Interviewer: Which surface of the target does this nanobody cover?

The target is the cyanobacterial heterocyst frequency control protein PatD: MLSKSHQQELLGWLELLKSLNLLLCADTNNFTLIQNKWYQIQDYLQIKIMTLNSDELDISQQSLFQSWQTETYRYIRLLKTDFLFYQSAKQITTKESRFLVIQQRLNEAINLTDNYLLAVLD

The starting nanobody is: QLQLVESGGGLVQAGGSLRLSCTASGSTDMMGWFRQGPGKEREFVAVIDVLLGSIYYVDSVKGRFTISRDNAKNTLYLQMNSLKSEDTAVYYCAAEPEGVIIDEWYWGKGTRVTVSS

A model of the two together, with the target as the first chain:
């Protein structure tokens, strides 16, 4: 069973990811807003997510949490490089393609967290 | 803190080759090469994710530049072939220390590469 503190941090995490997704899907993109939200996500991961431990969870849930935490960290590292590719692209078609990669990766990270919450909250 | 020492810059004719080296003083999760041309913002050239083993290049250098790492020596290399005048820049070694998530690169002093036509 996931503690109330862990649930609050996971829901906050999910809200940040979904907020970035909304900014990426807007008709008019403000890249400054996108970068600010991306910084908030990285900060939240470091301060709120990676500092959570499994010792307070039920034994049956410890491996699920650790796997989710590890995979979430991996997705954020991949997004860091996706943003580097996007920012370095000079041709509009390449830049558009790199932007789609960011969107797809972010959706995968959202799904990872949604699926974990479904497994531990029911 | 993490220290990075570059070497290998110089003057080279277009079409020539150059190899840059960078030694890190500690463990890193990411290392890479960035460059800053005259009057331009610093841009990434090539990055290796040490933890994942993934290698990334900016499009303009693909097929010409090769990044590699000697784990035992904590040393990063950039082999630059088929150099063009637009590759002229100060090249900076950069790294993120082990365990740091927020985008915060530590930088070397840079090494100048000048490609003459």

Designer: It covers a largely helical surface. One part runs from PatD's Tyr39 to Met50, and the other from Tyr73 past the positively charged Arg77 and Lys80 to the hydrophobic Leu84 and Phe85. All structures and binding changes here are computed, not measured.

Interviewer: What does L51Y+E96W do to the nanobody?

Designer: Leu51 rests against target Arg77, and Glu96 forms a salt bridge with target Lys80. The mutant is predicted to bind worse than the start, which remains our reference, the best design so far. No reliable pose emerges; the lost charge pair or the added bulk could be responsible.

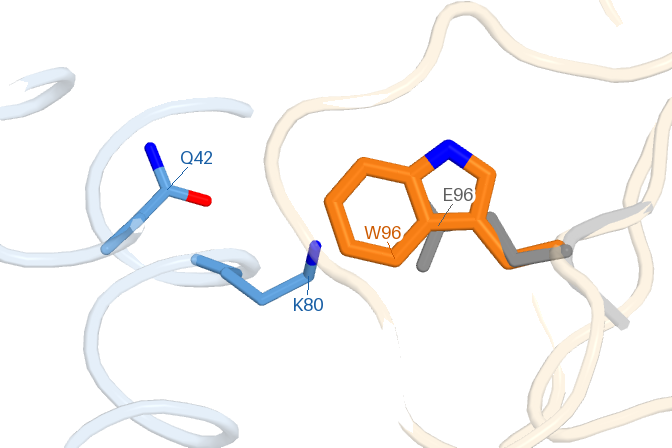
E96W is overlaid on the earlier pose near target Gln42 and Lys80, with the old side chain gray, the new one orange and target residues blue. These views use one predicted model apiece and draw its polar contacts as dashes; the discussion ignores those that don't recur across predictions.

Interviewer: And M30L+I102T?

Designer: Met30 grazes target Arg77, Lys80 and Thr81, while Ile102 lies against target Tyr39, Gln42, Asp43 and Gln46. The modelled interaction gets weaker, with no dependable pose. Smaller, more polar threonine may cover that patch poorly.

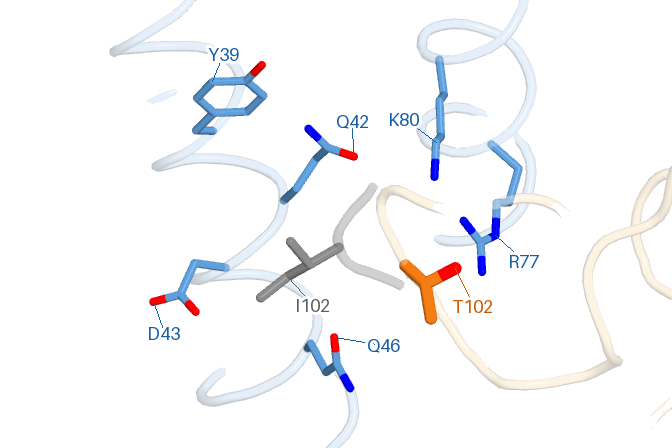
I102T is shown with target Tyr39, Gln42, Asp43 and Gln46.

Interviewer: How about V47I+L51V?

Designer: Val47 only brushes target Leu84, and Leu51 sits on target Arg77. This mutant comes out far ahead in the prediction and becomes the reference. Ile47 packs against Leu84, and Val51 meets target Tyr73 as well as Arg77. Elsewhere, binder Phe34 reaches Leu84 and binder Asp103 hydrogen-bonds to target Trp38, though some contacts go, including binder Asp29's salt bridge to Arg77. The shorter valine may let the nanobody settle differently, but the two substitutions are not separated here.

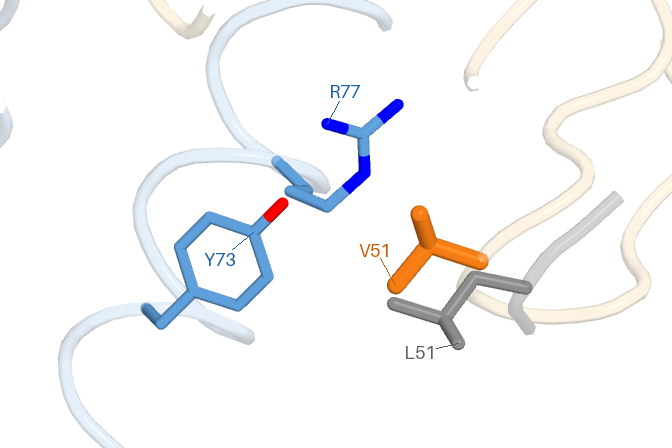
L51V appears beside target Tyr73 and Arg77.

Interviewer: What happens with L52E+G99Q?

Designer: Leu52 lies across target Arg74, Arg77 and Leu78; Gly99 scarcely reaches target Gln46. Predicted binding is far worse, and the pose is uncertain. Glutamate looks attractive beside arginines, but their stems are hydrocarbon and, together with Leu78, may favor leucine.

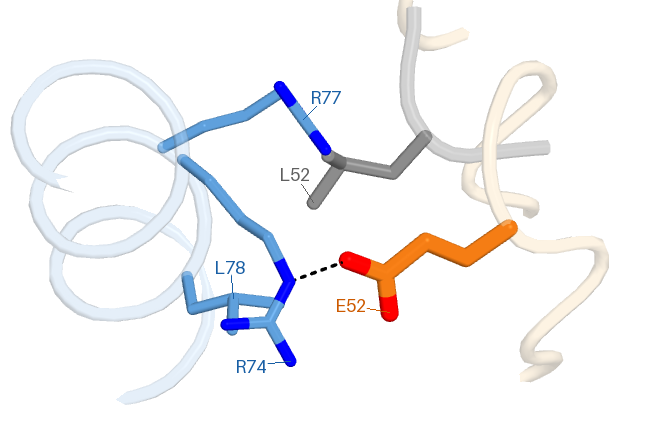
L52E is drawn with target Arg74, Arg77 and Leu78.

Interviewer: And with Y56M+I101Y?

Designer: Tyr56 covers target Thr81 and Phe85. Ile101 nestles among target Gln42, Leu45, Gln46 and Tyr73, its backbone hydrogen-bonding to Gln46 and Lys80. The mutant is far inferior by the score. Met56 keeps both partners, while Tyr101 reaches target Met50 but loses Gln42, Leu45 and those backbone bonds. The larger ring may displace its loop.

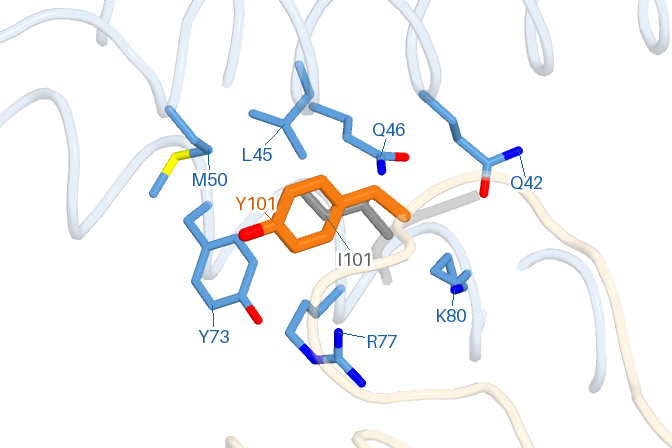
I101Y is shown among target Gln42, Leu45, Gln46, Met50 and Tyr73.

Interviewer: Where does I101T+I102D land?

Designer: Ile101 occupies that same niche, with Ile102 alongside on target Tyr39, Gln42 and Asp43. The pair lands far behind in the prediction, without a trustworthy pose. Both substitutions remove hydrophobic surface, and aspartate might also repel Asp43.

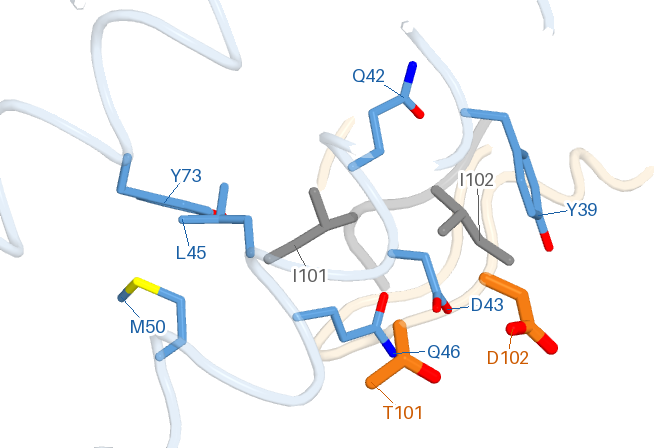
I101T+I102D is laid onto the earlier pose near target Tyr39, Gln42, Asp43 and Leu45.

Interviewer: What about I101H+D103K?

Designer: Near Ile101's niche, Asp103 hydrogen-bonds to target Trp38 and Gln42 and pairs with target Lys80. The modelled interaction gets much weaker, and new contacts cannot be assigned. Lysine would face a like charge, while histidine may fit the niche poorly.

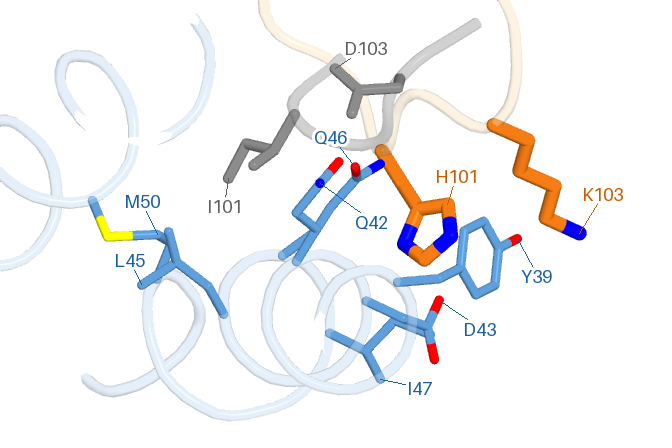
I101H+D103K is overlaid on the earlier pose beside target Tyr39, Gln42, Leu45 and Gln46.

Interviewer: How does Y56F+I101N fare?

Designer: Tyr56 touches target Thr81 and Phe85, and Ile101's partners include target Leu45 and Tyr73. The mutant is predicted to bind far worse and has no convincing placement. Phenylalanine removes only a hydroxyl, so polar asparagine is my main suspect, though that is an inference.

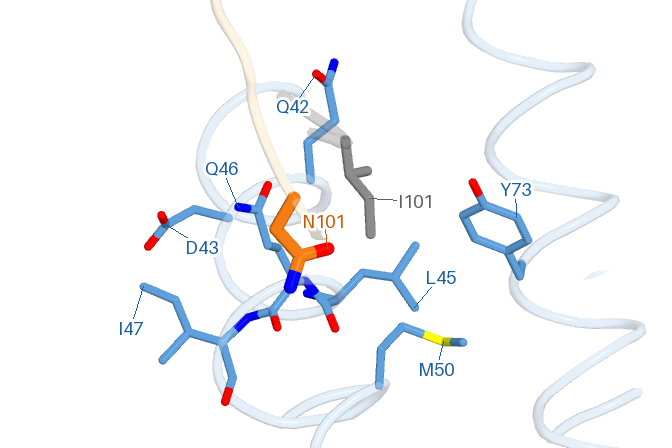
I101N is set on the earlier pose with target Gln42, Leu45, Gln46 and Tyr73.

Interviewer: And D49T+L52I?

Designer: Asp49 makes a salt bridge to target Arg77, which Leu52 also touches. By the score, this one is greatly inferior, with its pose unresolved. Threonine gives up the charge, and isoleucine branches closer to the backbone than leucine; either could disturb the fit around Arg77.

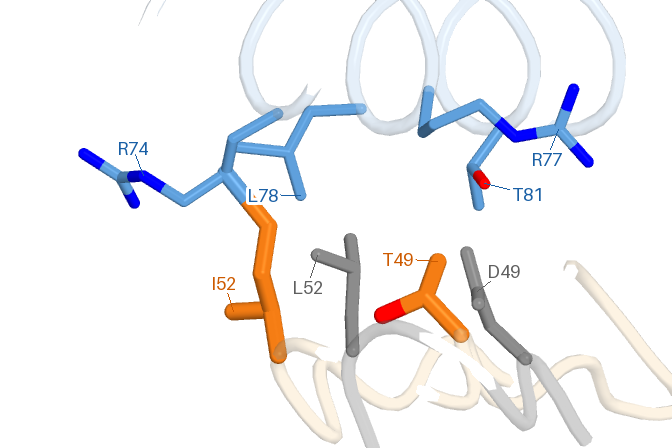
D49T+L52I appears with target Arg74, Arg77, Leu78 and Thr81.

Interviewer: What comes of I47L+L52E?

Designer: Ile47 contacts target Leu84, and Leu52 spans target Arg74, Arg77 and Leu78. The mutant falls far behind in the prediction and cannot be placed reliably. Glu52 has now fared badly with different companions, which suggests that charge is unwelcome there.

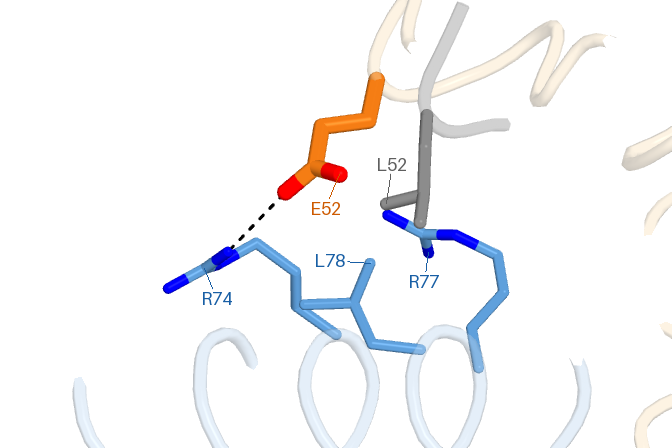
L52E is pictured beside target Arg74, Arg77 and Leu78.

Interviewer: What does D49I+D103E do?

Designer: Both aspartates form salt bridges, Asp49 to target Arg77 and Asp103 to target Lys80. The modelled interaction becomes far weaker. In a shifted pose, Ile49 packs against target Arg74 and Leu78, Glu103 only skims Lys80, and binder Phe34 and Phe44 leave target Leu84. Glutamate keeps the charge but not the hydrogen bonds, so length may matter at 103.

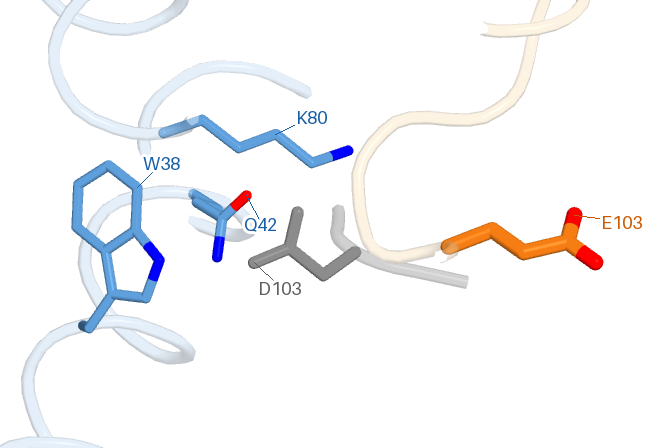
D103E is shown with target Trp38, Gln42 and Lys80.

Interviewer: And Y56F+V100W?

Designer: Tyr56 rests on target Thr81 and Phe85, whereas Val100 hardly meets target Gln46. Binding is predicted to be much worse. Trp100 packs against target Gln46 and Tyr73, but binder Ile101 loses its hold on Gln46, and Phe56 has no stable contact. Tryptophan may gain its place at its neighbor's expense, and the missing hydroxyl could matter too.

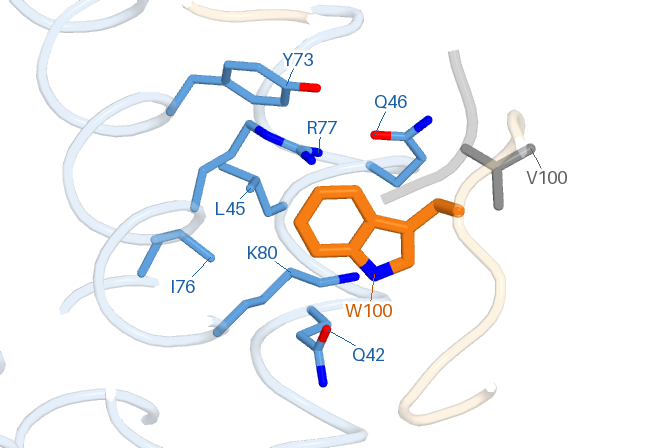
V100W is drawn among target Gln42, Leu45, Gln46 and Tyr73.

Interviewer: How about I47V+V50L?

Designer: Ile47 lies against target Leu84, and Val50 has no consistent contact with PatD. The modelled interaction gets stronger, making this mutant the reference. Val47 still packs against Leu84, and Leu50 finds no steady partner either, so the contacts do not explain the gain.

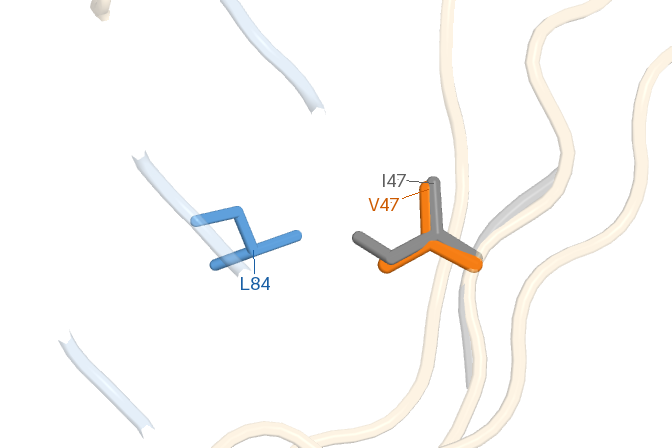
I47V appears next to target Leu84.

Interviewer: What happens with I101T+I102N?

Designer: Ile101 retains its niche, now with backbone hydrogen bonds to target Gln42, Gln46 and Lys80. Ile102 covers target Tyr39, Gln42 and Asp43. The mutant comes out far behind in the prediction, with no clear pose. Hydrophobic packing may be what holds this backbone in position to bond.

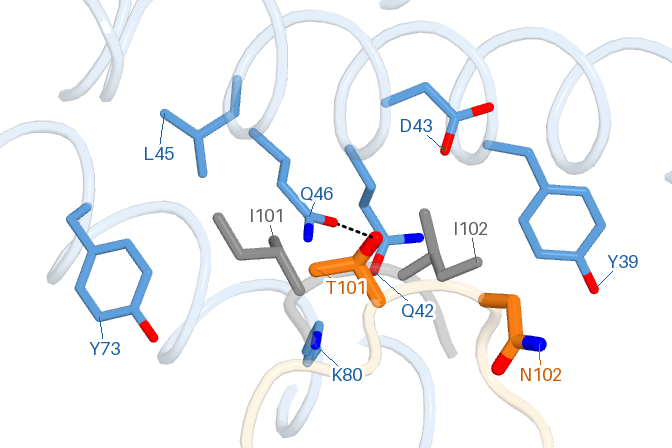
I101T+I102N is shown near target Tyr39, Gln42, Gln46 and Lys80.

Interviewer: And I101T+I102G?

Designer: Together the isoleucines cover the target helix from Tyr39 to Gln46. Predicted binding is again far worse, and the placement is doubtful. Glycine removes a side chain and probably loosens the loop, on top of any cost from threonine.

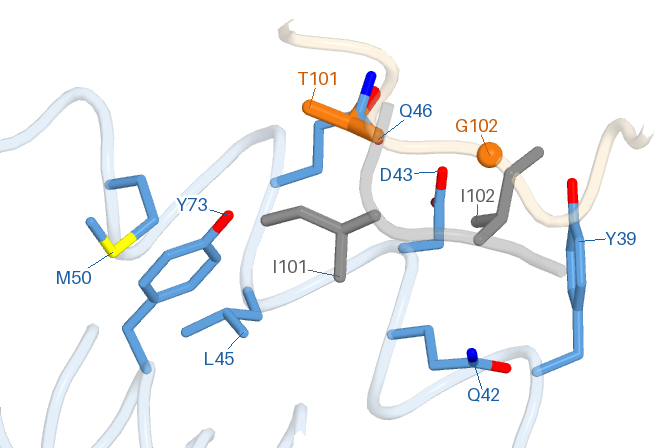
I101T+I102G is laid onto the earlier pose by target Tyr39, Gln42, Leu45 and Gln46.

Interviewer: Where does Y56I+I101Y stand?

Designer: Tyr56 meets target Thr81 and Phe85, and Ile101 combines packing with its backbone bonds. This mutant is inferior by a wide margin in the score. Ile56 trades Phe85 for target Leu84. Tyr101 reaches target Met50, but its backbone bonds only to target Gln46, again suggesting that a ring fits awkwardly.

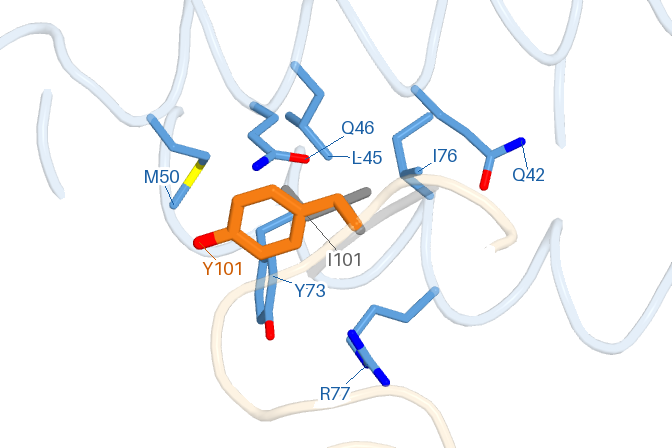
I101Y is pictured with target Leu45, Gln46, Met50 and Tyr73.

Interviewer: What about V51D+I101N?

Designer: Val51 touches target Tyr73 and Arg77, and Ile101 also leans on Tyr73. The modelled interaction weakens greatly. The pose moves: Asp51 hydrogen-bonds to Tyr73, Asn101 has no lasting contact, and binder Phe44 and Val47 come off target Leu84. The new hydrogen bond apparently cannot repay the lost packing.

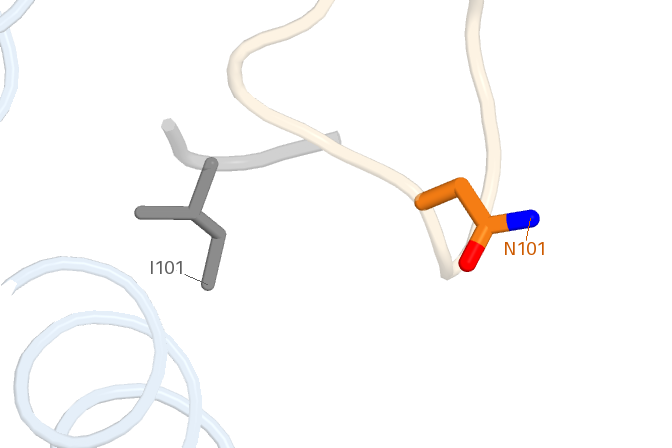
I101N is shown with the old binder laid onto the new pose and no target residue near enough to draw.

Interviewer: And I101T+I102T?

Designer: Ile101 sits by target Leu45 and Tyr73, and Ile102 by target Tyr39 and Asp43. The mutant is predicted to bind far worse, with no credible pose. Threonine branches as isoleucine does, so branching alone seems insufficient without the size and hydrophobicity.

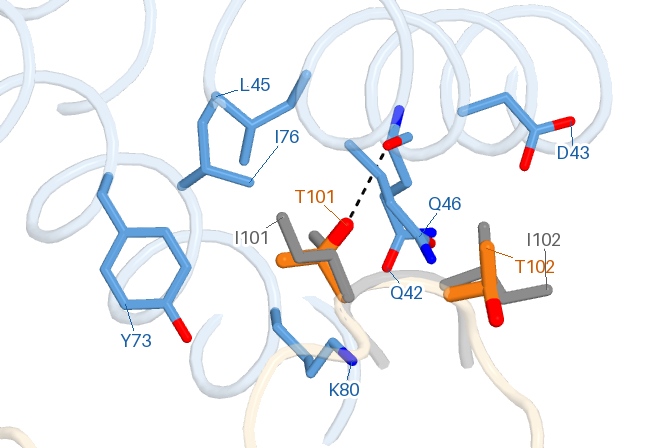
I101T+I102T is drawn with target Gln42, Asp43, Leu45 and Tyr73.

Interviewer: Which design is best overall?

Designer: It is the reference left by I47V+V50L, far superior to the start by the score and with a confidently predicted interface. Position 47 is back to valine, so the net change is V50L+L51V.

Its sequence is: QLQLVESGGGLVQAGGSLRLSCTASGSTDMMGWFRQGPGKEREFVAVIDLVLGSIYYVDSVKGRFTISRDNAKNTLYLQMNSLKSEDTAVYYCAAEPEGVIIDEWYWGKGTRVTVSS

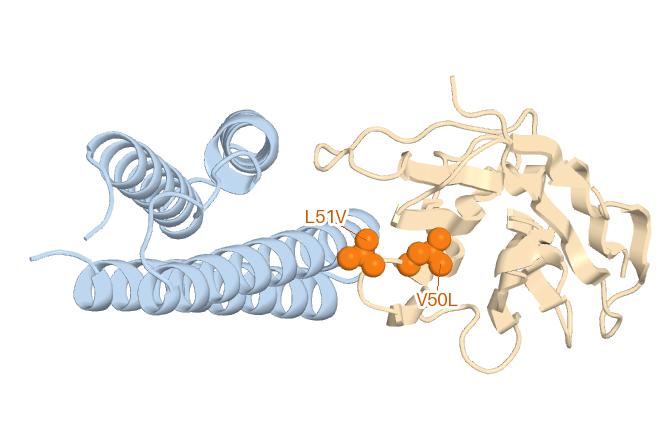
The whole final complex shows the target in pale blue, the binder in pale orange and the V50L+L51V side chains as orange spheres.

Interviewer: So what does this target want from a binder?

Designer: The predictions favor aliphatic side chains at binder 101 and 102, with isoleucine covering the target helix from Tyr39 to Gln46 and the backbone at 101 placed to hydrogen-bond. They also favor acidic partners for the target's positive charges: Asp49 for Arg77, and Glu96 and Asp103 for Lys80.

Around target Tyr73, Arg74, Arg77 and Leu78, the preferred binder residues are a compact Val51 and a hydrophobic Leu52, with Leu50 adjacent but making no steady contact. Binder Phe34, Phe44, Val47 and Tyr56 supply aromatic and aliphatic cover for target Leu84 and Phe85.

The predictions disfavor mutants with polar residues at 101 or 102, glycine at 102, large rings at 100 or 101, acids at 51 or 52, or replacements for the salt-bridging residues. Because the substitutions come in pairs, each single-position preference is an inference, and keeping Ile101 has the most repeated support.